A phenylalanine, surrounded by side chains from two helices of the starting binder, marked this site on a BlaI/MecI/CopY family transcriptional regulator from unclassified Lachnospiraceae. The binder was a 71-residue minibinder. All structures and outcomes were computed by prediction, and nothing was measured at the bench.

Target sequence: MEHEKLFEGEYRFMQVIWENAPVNSGRLVELCDKAFGWKKSTTYTMIKKMTEKGYIENNNATISVLIGRDQAEKEATVDFVDKTFGGSFFDMFAAFYGGKKISEEEALELKKLIDEYKEK

Starting binder, the first parent sequence: SELEKKVEELKKELEERLSGEPELRKKFRKVVAKAKSPEQALNLLKVFKKGLETGHIWVAIDLAAKFVASQ

In silico complex, binder last:
């Protein structure tokens, strides 16, 4: 399913939805007021935005999830790596080592982490 | 040492930037505390600053959490 990536504010909104969906939009307004202090209009704007981005479906004021938490987190990770490390997970994890030569042991650990992200 | 001063300065900078997100700040602190050396701590903090610049600091912190858990 094609969709735009989540940014920090959008991710926080989706956390409320992932915890509560399927959920009535009026209840979602109440939850976002409690969680973030959002006005009703702000919450409806975000519902429209996340619907347009393909993360949720709004059917007769019932909000349901189209993109689950695990998929969204993986995609946000890919976006961060793309923007910061040119798409290279190796370069991203190597940055934790300071970009210096890494030992065979460190290289093996890095490969394990990369493989874990690639599995999902 | 000079390295340890850099670590503390950057750590404080990022903590202030996370003041509005207390749960994320707790995770940030836990992850940095698990660094095996001041050099590793500085490397983690540099990646977090990049995440802040791109609007993805929560992603950077999550990735670092997995990295320190694996070592």
């Amino acid at each position: 399913m094609e969709h735009e990536k989540l940014f920090e504010g959008e991710y926080r909104f989706m956390q409320v939805i992932w915890e509560n969906a399927p959920v009535n939009s009026g209840r979602l307004v109440e939850l976002c007021d409690k969680a973030f202090g959002w006005k009703k209009s702000t919450t409806y704007t975000m519902i429209k935005k996340m619907t347009e981005k393909g993360y949720i479906e709004n059917n007769n004021a019932t909000i349901s999830v189209l993109i689950g938490r695990d998929q969204a987190e993986k995609e946000a990770t890919v976006d961060f790596v793309d923007k910061t490390f040119g798409g290279s997970f190796f370069d991203m994890f190597a940055a934790f080592y300071g970009g210096k030569k890494i030992s065979e042991e460190e290289a093996l650990e890095l490969k394990k982490l990369i493989d874990e992200y690639k599995e999902k | 040492s000079e390295l340890e001063k850099k670590v503390e300065e950057l750590k404080k900078e990022l903590e202030e930037r996370l003041s509005g997100e207390p749960e994320l700040r707790k995770k940030f602190r836990k992850v940095v505390a698990k660094a095996k050396s001041p050099e590793q701590a500085l490397n983690l903090l540099k990646v977090f600053k990049k995440g802040l610049e791109t609007g993805h600091i929560w992603v950077a912190i999550d990735l670092a959490a997995k990295f320190v858990a694996s070592q």

Trial 1 combined p.Glu21Met + p.Leu44Ile + p.Val59His. The binder's Glu21 had sat near the like-charged target Glu8, Leu44 against target Phe96, and Val59 against target Ala76, Thr77 and Phe80. The variant was a far poorer predicted binder, with no reliable placement. Histidine may have been too large and polar for the valine's niche, but no single cause was isolated.

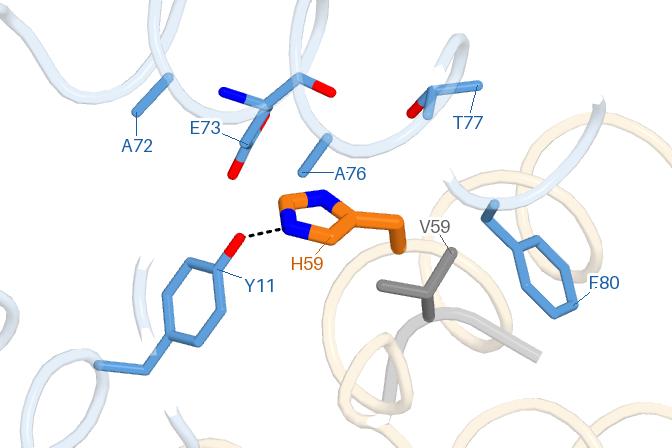
Binder p.Val59His near target Ala76, Thr77 and Phe80, with the old side chain gray, the new one orange and target residues blue. Each close-up shows one of several predicted models, with close polar atoms joined by dashes; the description keeps to bonds found in a majority of the models.

Trial 2 made p.Ile57Thr + p.Val59Ile in the binder's fourth helix, where Ile57 had grazed target Glu8 and Val59 had occupied that same niche. The calculation favored the pair, which became the parent sequence. Thr57 hydrogen-bonded to target Glu8 through both backbone and side chain, while Ile59 extended its packing to target Glu73. Either gain could have helped.

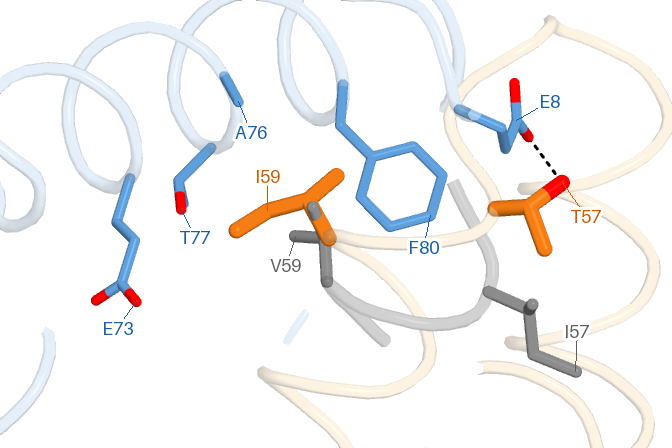
Binder p.Ile57Thr + p.Val59Ile with target Glu8, Glu73, Ala76, Thr77 and Phe80.

Trial 3 introduced p.His56Gln + p.Thr57Ile + p.Ile59Val. The binder's His56 had hydrogen-bonded to target Asp79 and touched target Phe80 and Lys83, while the other substitutions reversed trial 2. This was a better predicted binder and was carried forward. Gln56 lay against target Lys5 and made a backbone hydrogen bond to target Glu8, as did Ile57. Only Gln56 now differed from the start, so it accounted for the net gain, perhaps by letting this helix end settle against the target's N-terminal segment.

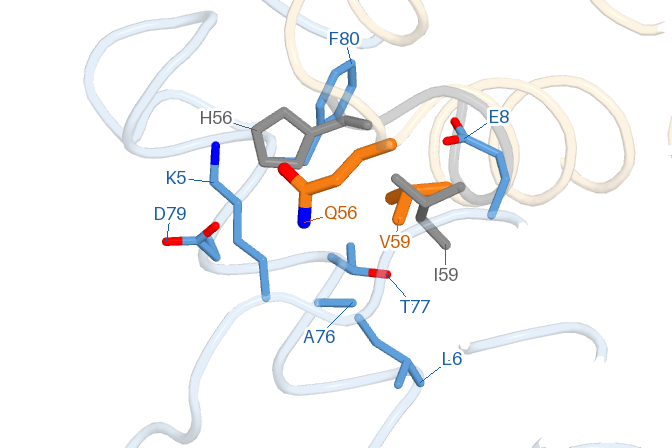
Binder p.His56Gln + p.Ile59Val with target Lys5, Glu8, Ala76, Asp79 and Phe80.

Trial 4 tested p.Gly51Trp + p.Ile57His. The binder's Gly51 had only brushed target Glu8 and Phe80, and Ile57 had rested on target Glu8. Binding was predicted to weaken sharply, and no trustworthy complex emerged. The glycine's position plausibly lacked room for tryptophan, though the histidine could also have contributed.

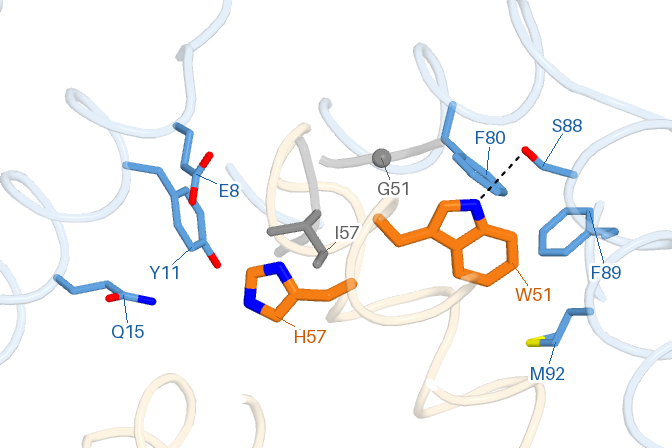
Binder p.Gly51Trp + p.Ile57His near target Glu8, Tyr11 and Phe80.

In trial 5, p.Gln40Gly removed a third-helix side chain that scarcely reached target Phe96. The calculation strongly disfavored it. The binder shifted, its Asn43 losing hold of target Phe96 and its Val31 and Lys34 moving onto that ring. Glycine's flexibility may have loosened the helix, which would explain how so slight a contact mattered.

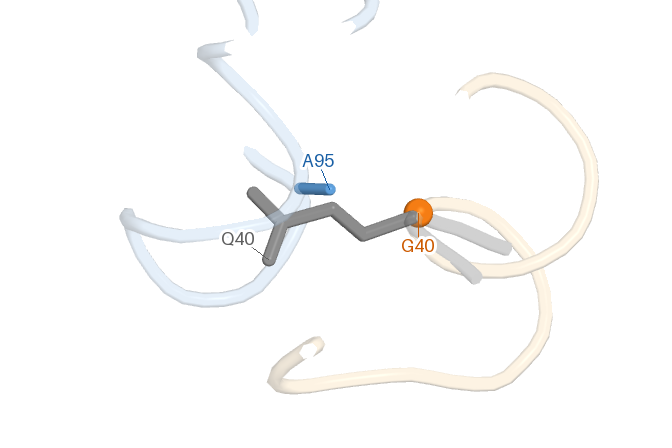
Binder p.Gln40Gly beside target Ala95, with the old binder overlaid on the new pose.

Trial 6 paired p.Leu24Arg + p.Asn43Trp. The binder's Leu24 had lain at the fringe of target Glu8, while Asn43 had hydrogen-bonded to the backbone of target Phe96 and touched target Gly98. A much poorer predicted binder resulted, without a dependable binding mode. Replacing a small backbone-binding amide with a bulky ring was one possible cause.

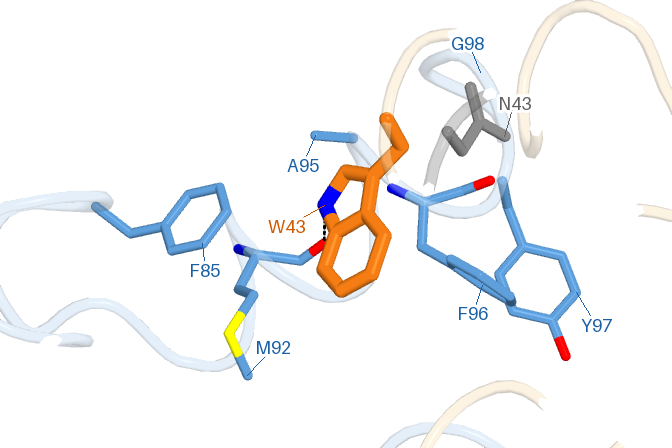
Binder p.Asn43Trp near target Ala95, Phe96, Tyr97 and Gly98.

Trial 7 made p.Leu44Met, at a leucine lying against target Phe96. Predicted binding was essentially unchanged, and the parent sequence stayed. Met44 kept the contact, suggesting that either hydrophobic side chain could cover the ring.

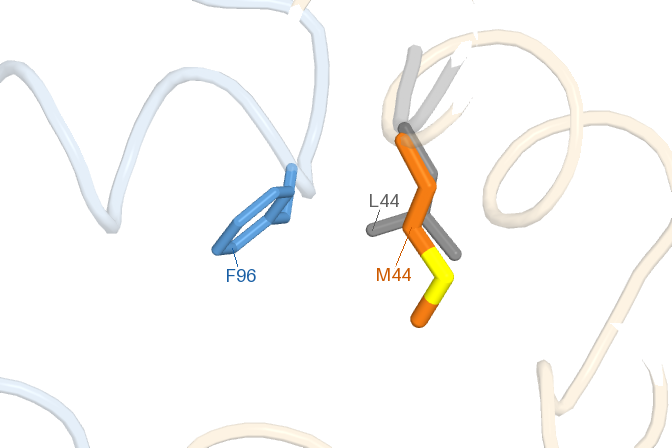
Binder p.Leu44Met beside target Phe96.

Trial 8 tried p.Gln56His + p.Val59Thr. The binder's Gln56 had engaged target Lys5 and Glu8, and Val59 target Ala76, Thr77 and Phe80. The pair was predicted to weaken binding. His56 returned to target Asp79, Phe80 and Lys83, Thr59 lost target Thr77, and the binder's Glu21 gave up contacts with target Glu8, Gly9 and Arg12. Undoing the glutamine's gain probably contributed, and a hydroxyl in the largely nonpolar niche may have added to the cost.

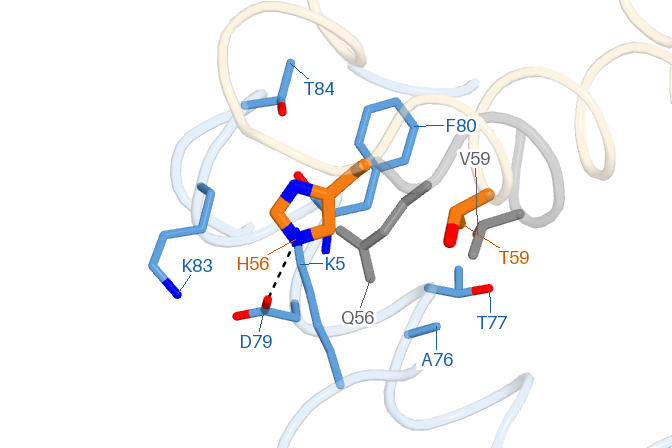
Binder p.Gln56His + p.Val59Thr with target Lys5, Ala76, Thr77, Asp79 and Phe80.

Trial 9 joined p.Glu21Arg + p.Leu63Phe. The binder's Glu21 had formed a salt bridge with target Arg12, and Leu63 had nestled among target Thr77, Phe80, Met92, Phe93 and Tyr117. The variant was heavily disfavored by the calculation. Arg21 paired with target Glu8 instead, Phe63 traded target Phe80 for Phe96, and the binder's backbone bonds to target Glu8 disappeared. Either substitution might have unsettled the fit.

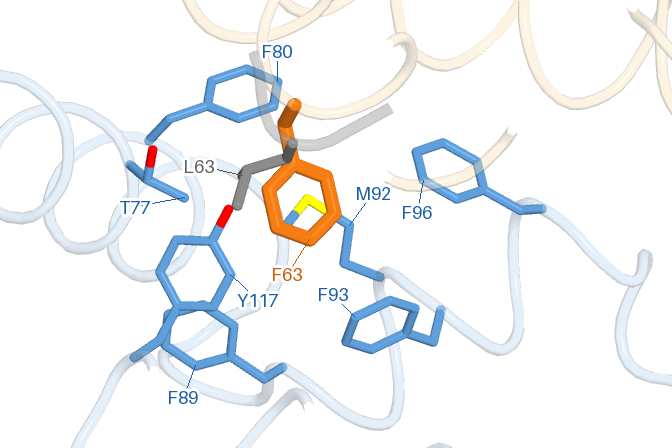
Binder p.Leu63Phe among target Thr77, Phe80, Met92, Phe93, Phe96 and Tyr117.

Trial 10 applied p.Gln40Arg + p.Gln56Asn to the glutamines near target Phe96 and Lys5, respectively. Predicted binding weakened greatly. Arg40 gained a salt bridge to target Glu106, but Asn56 touched only target Phe80, and the binder's Ile57 lost its backbone bond to target Glu8. Asparagine may have been too short to stand in for glutamine, although it was not tested alone.

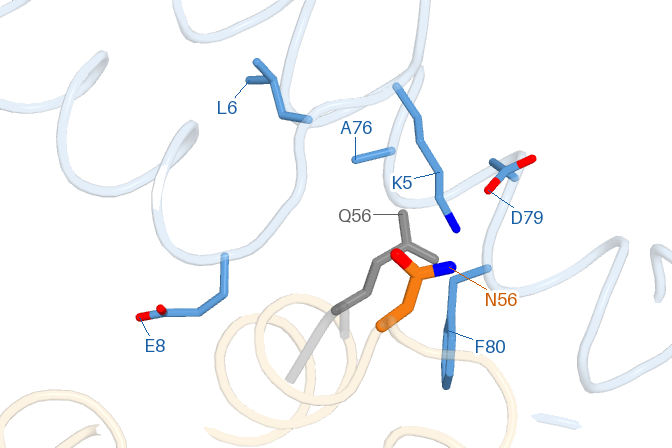
Binder p.Gln56Asn with target Lys5, Glu8, Asp79 and Phe80.

Trial 11 took p.Leu63Phe by itself, replacing the leucine in the target pocket lined by Phe80, Met92 and Tyr117. It was a far poorer predicted binder. The ring reached target Phe89 and Phe96 but again left target Phe80. The pocket apparently suited leucine's shape better than a rigid ring, and this substitution could have sufficed to explain trial 9.

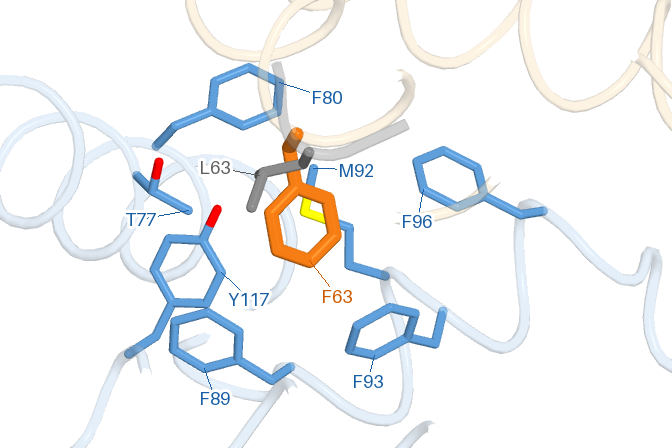
Binder p.Leu63Phe among target Phe80, Phe89, Met92, Phe96 and Tyr117.

Trial 12 examined p.Leu24Tyr + p.Ala64Ile. The binder's Leu24 had skimmed target Glu8, and Ala64 had sat against target Phe96. The calculation came out strongly against the pair. Both new side chains touched those same partners, but the binder's Glu21 lost contacts with target Glu8, Gly9 and Arg12. Added bulk at either position may have displaced its loop.

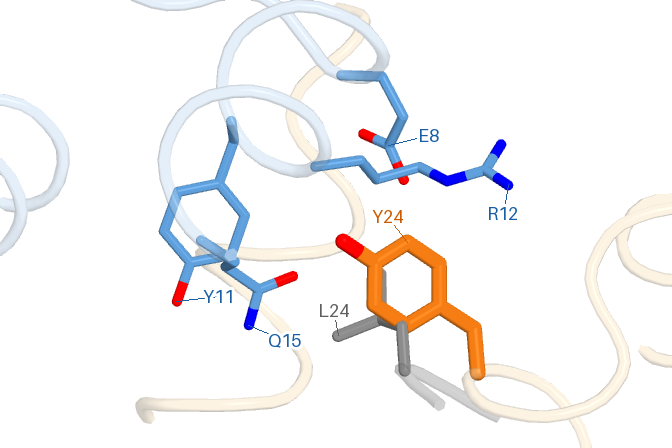
Binder p.Leu24Tyr near target Glu8, Tyr11, Arg12 and Gln15.

Trial 13 brought in p.Val47Tyr + p.Gly55Phe. The binder's Val47 had fitted among target Phe80, Phe85 and Phe96, and its loop residue Gly55 had made glancing contact with target Leu6, Phe7 and Glu8. Binding was predicted to be much weaker, and the binder could not be placed with confidence. Either ring could have crowded a close approach.

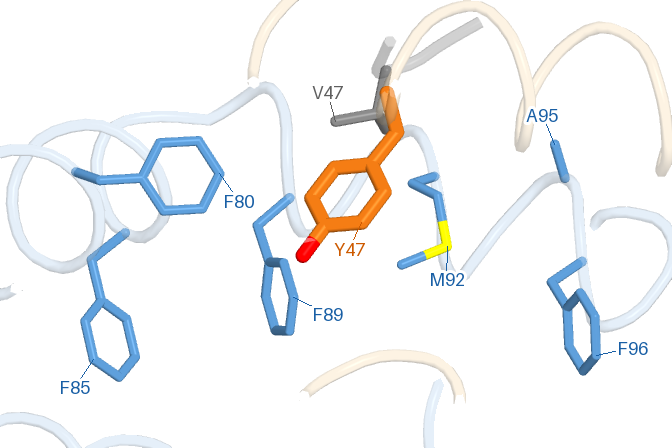
Binder p.Val47Tyr among target Phe80, Phe85 and Phe96.

Trial 14 combined p.Ala60Phe + p.Ala64Asp + p.Ser70Gln. The alanines had faced target Phe80 and Phe96, respectively, and the serine had just reached target Glu109 and Leu113. This variant was strongly disfavored and yielded no credible predicted complex. Bulk against one target ring and charge against the other were both plausible causes.

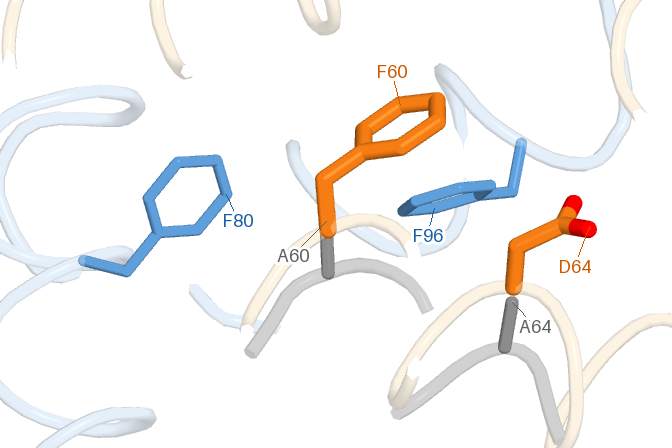
Binder p.Ala60Phe + p.Ala64Asp facing target Phe80 and Phe96.

Trial 15 made p.Lys66Trp, where the lysine had leaned on target Tyr117. The substitution was predicted to strengthen binding and entered the parent sequence. Trp66 spread across target Phe93, Leu113, Glu116, Tyr117 and Lys120, and the binder's Ser70 also met target Leu113. This edge of the site apparently offered both room and nonpolar surface for a broad ring.

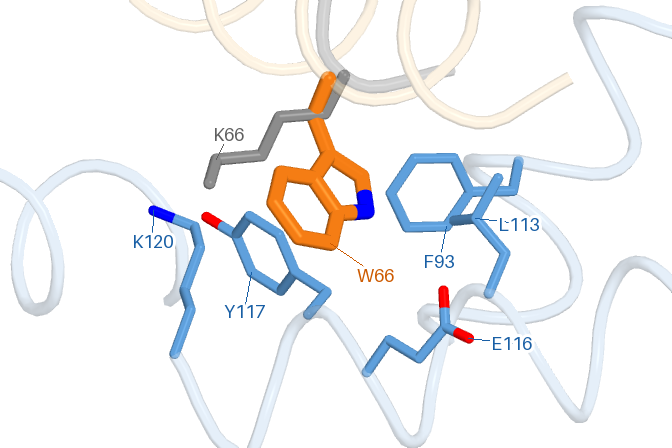
Binder p.Lys66Trp with target Phe93, Leu113, Glu116, Tyr117 and Lys120.

Trial 16 tested p.Trp58Gly + p.Leu63Met + p.Ser70Ile. The binder's Trp58 had hydrogen-bonded to the backbone of target Leu6 and covered target Glu8, Tyr11, Glu73 and Ala76. Leu63 had filled the pocket by target Met92, and Ser70 had touched target Leu113. The result was a far poorer predicted binder. Met63 and Ile70 kept their predecessors' partners, whereas Gly58 made only a backbone bond to target Glu8. Losing the indole was therefore the likeliest cause, though it was not isolated.

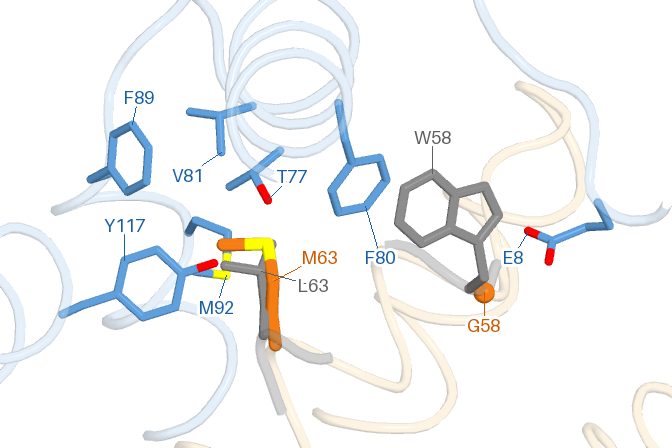
Binder p.Trp58Gly + p.Leu63Met with target Glu8, Thr77, Phe80, Met92 and Tyr117.

The best design overall came from trial 15 and carried p.His56Gln + p.Lys66Trp. It was a far better predicted binder than the start, with a confidently modelled interface.

Final binder sequence: SELEKKVEELKKELEERLSGEPELRKKFRKVVAKAKSPEQALNLLKVFKKGLETGQIWVAIDLAAWFVASQ

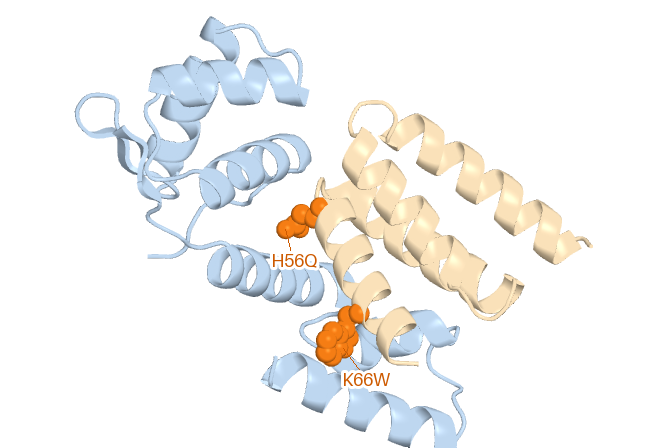
The final complex, with the target pale blue, the binder pale orange and side chains differing from the start as orange spheres.

The predictions favored a binder that covered target Phe80 and Phe96 with compact nonpolar side chains: Val47, Val59, Ala60, Leu63, Ala64, and leucine or methionine at 44. Large rings belonged around that core, with binder Trp58 by target Tyr11, Phe67 by target Phe93 and Tyr97, and Trp66 by target Leu113 and Tyr117. Polar anchors completed the modelled interface: binder Gln56 at target Lys5, Glu8 and Asp79, Glu21 at target Arg12, and Asn43 at the backbone of target Phe96.

The clearest things to avoid were phenylalanine at binder position 63 and glycine at 40, each disfavored on its own. On evidence from combined substitutions only, the predictions also argued against enlarging the binder's small interface residues, placing polar or charged groups against the target's phenylalanines, and removing binder Trp58.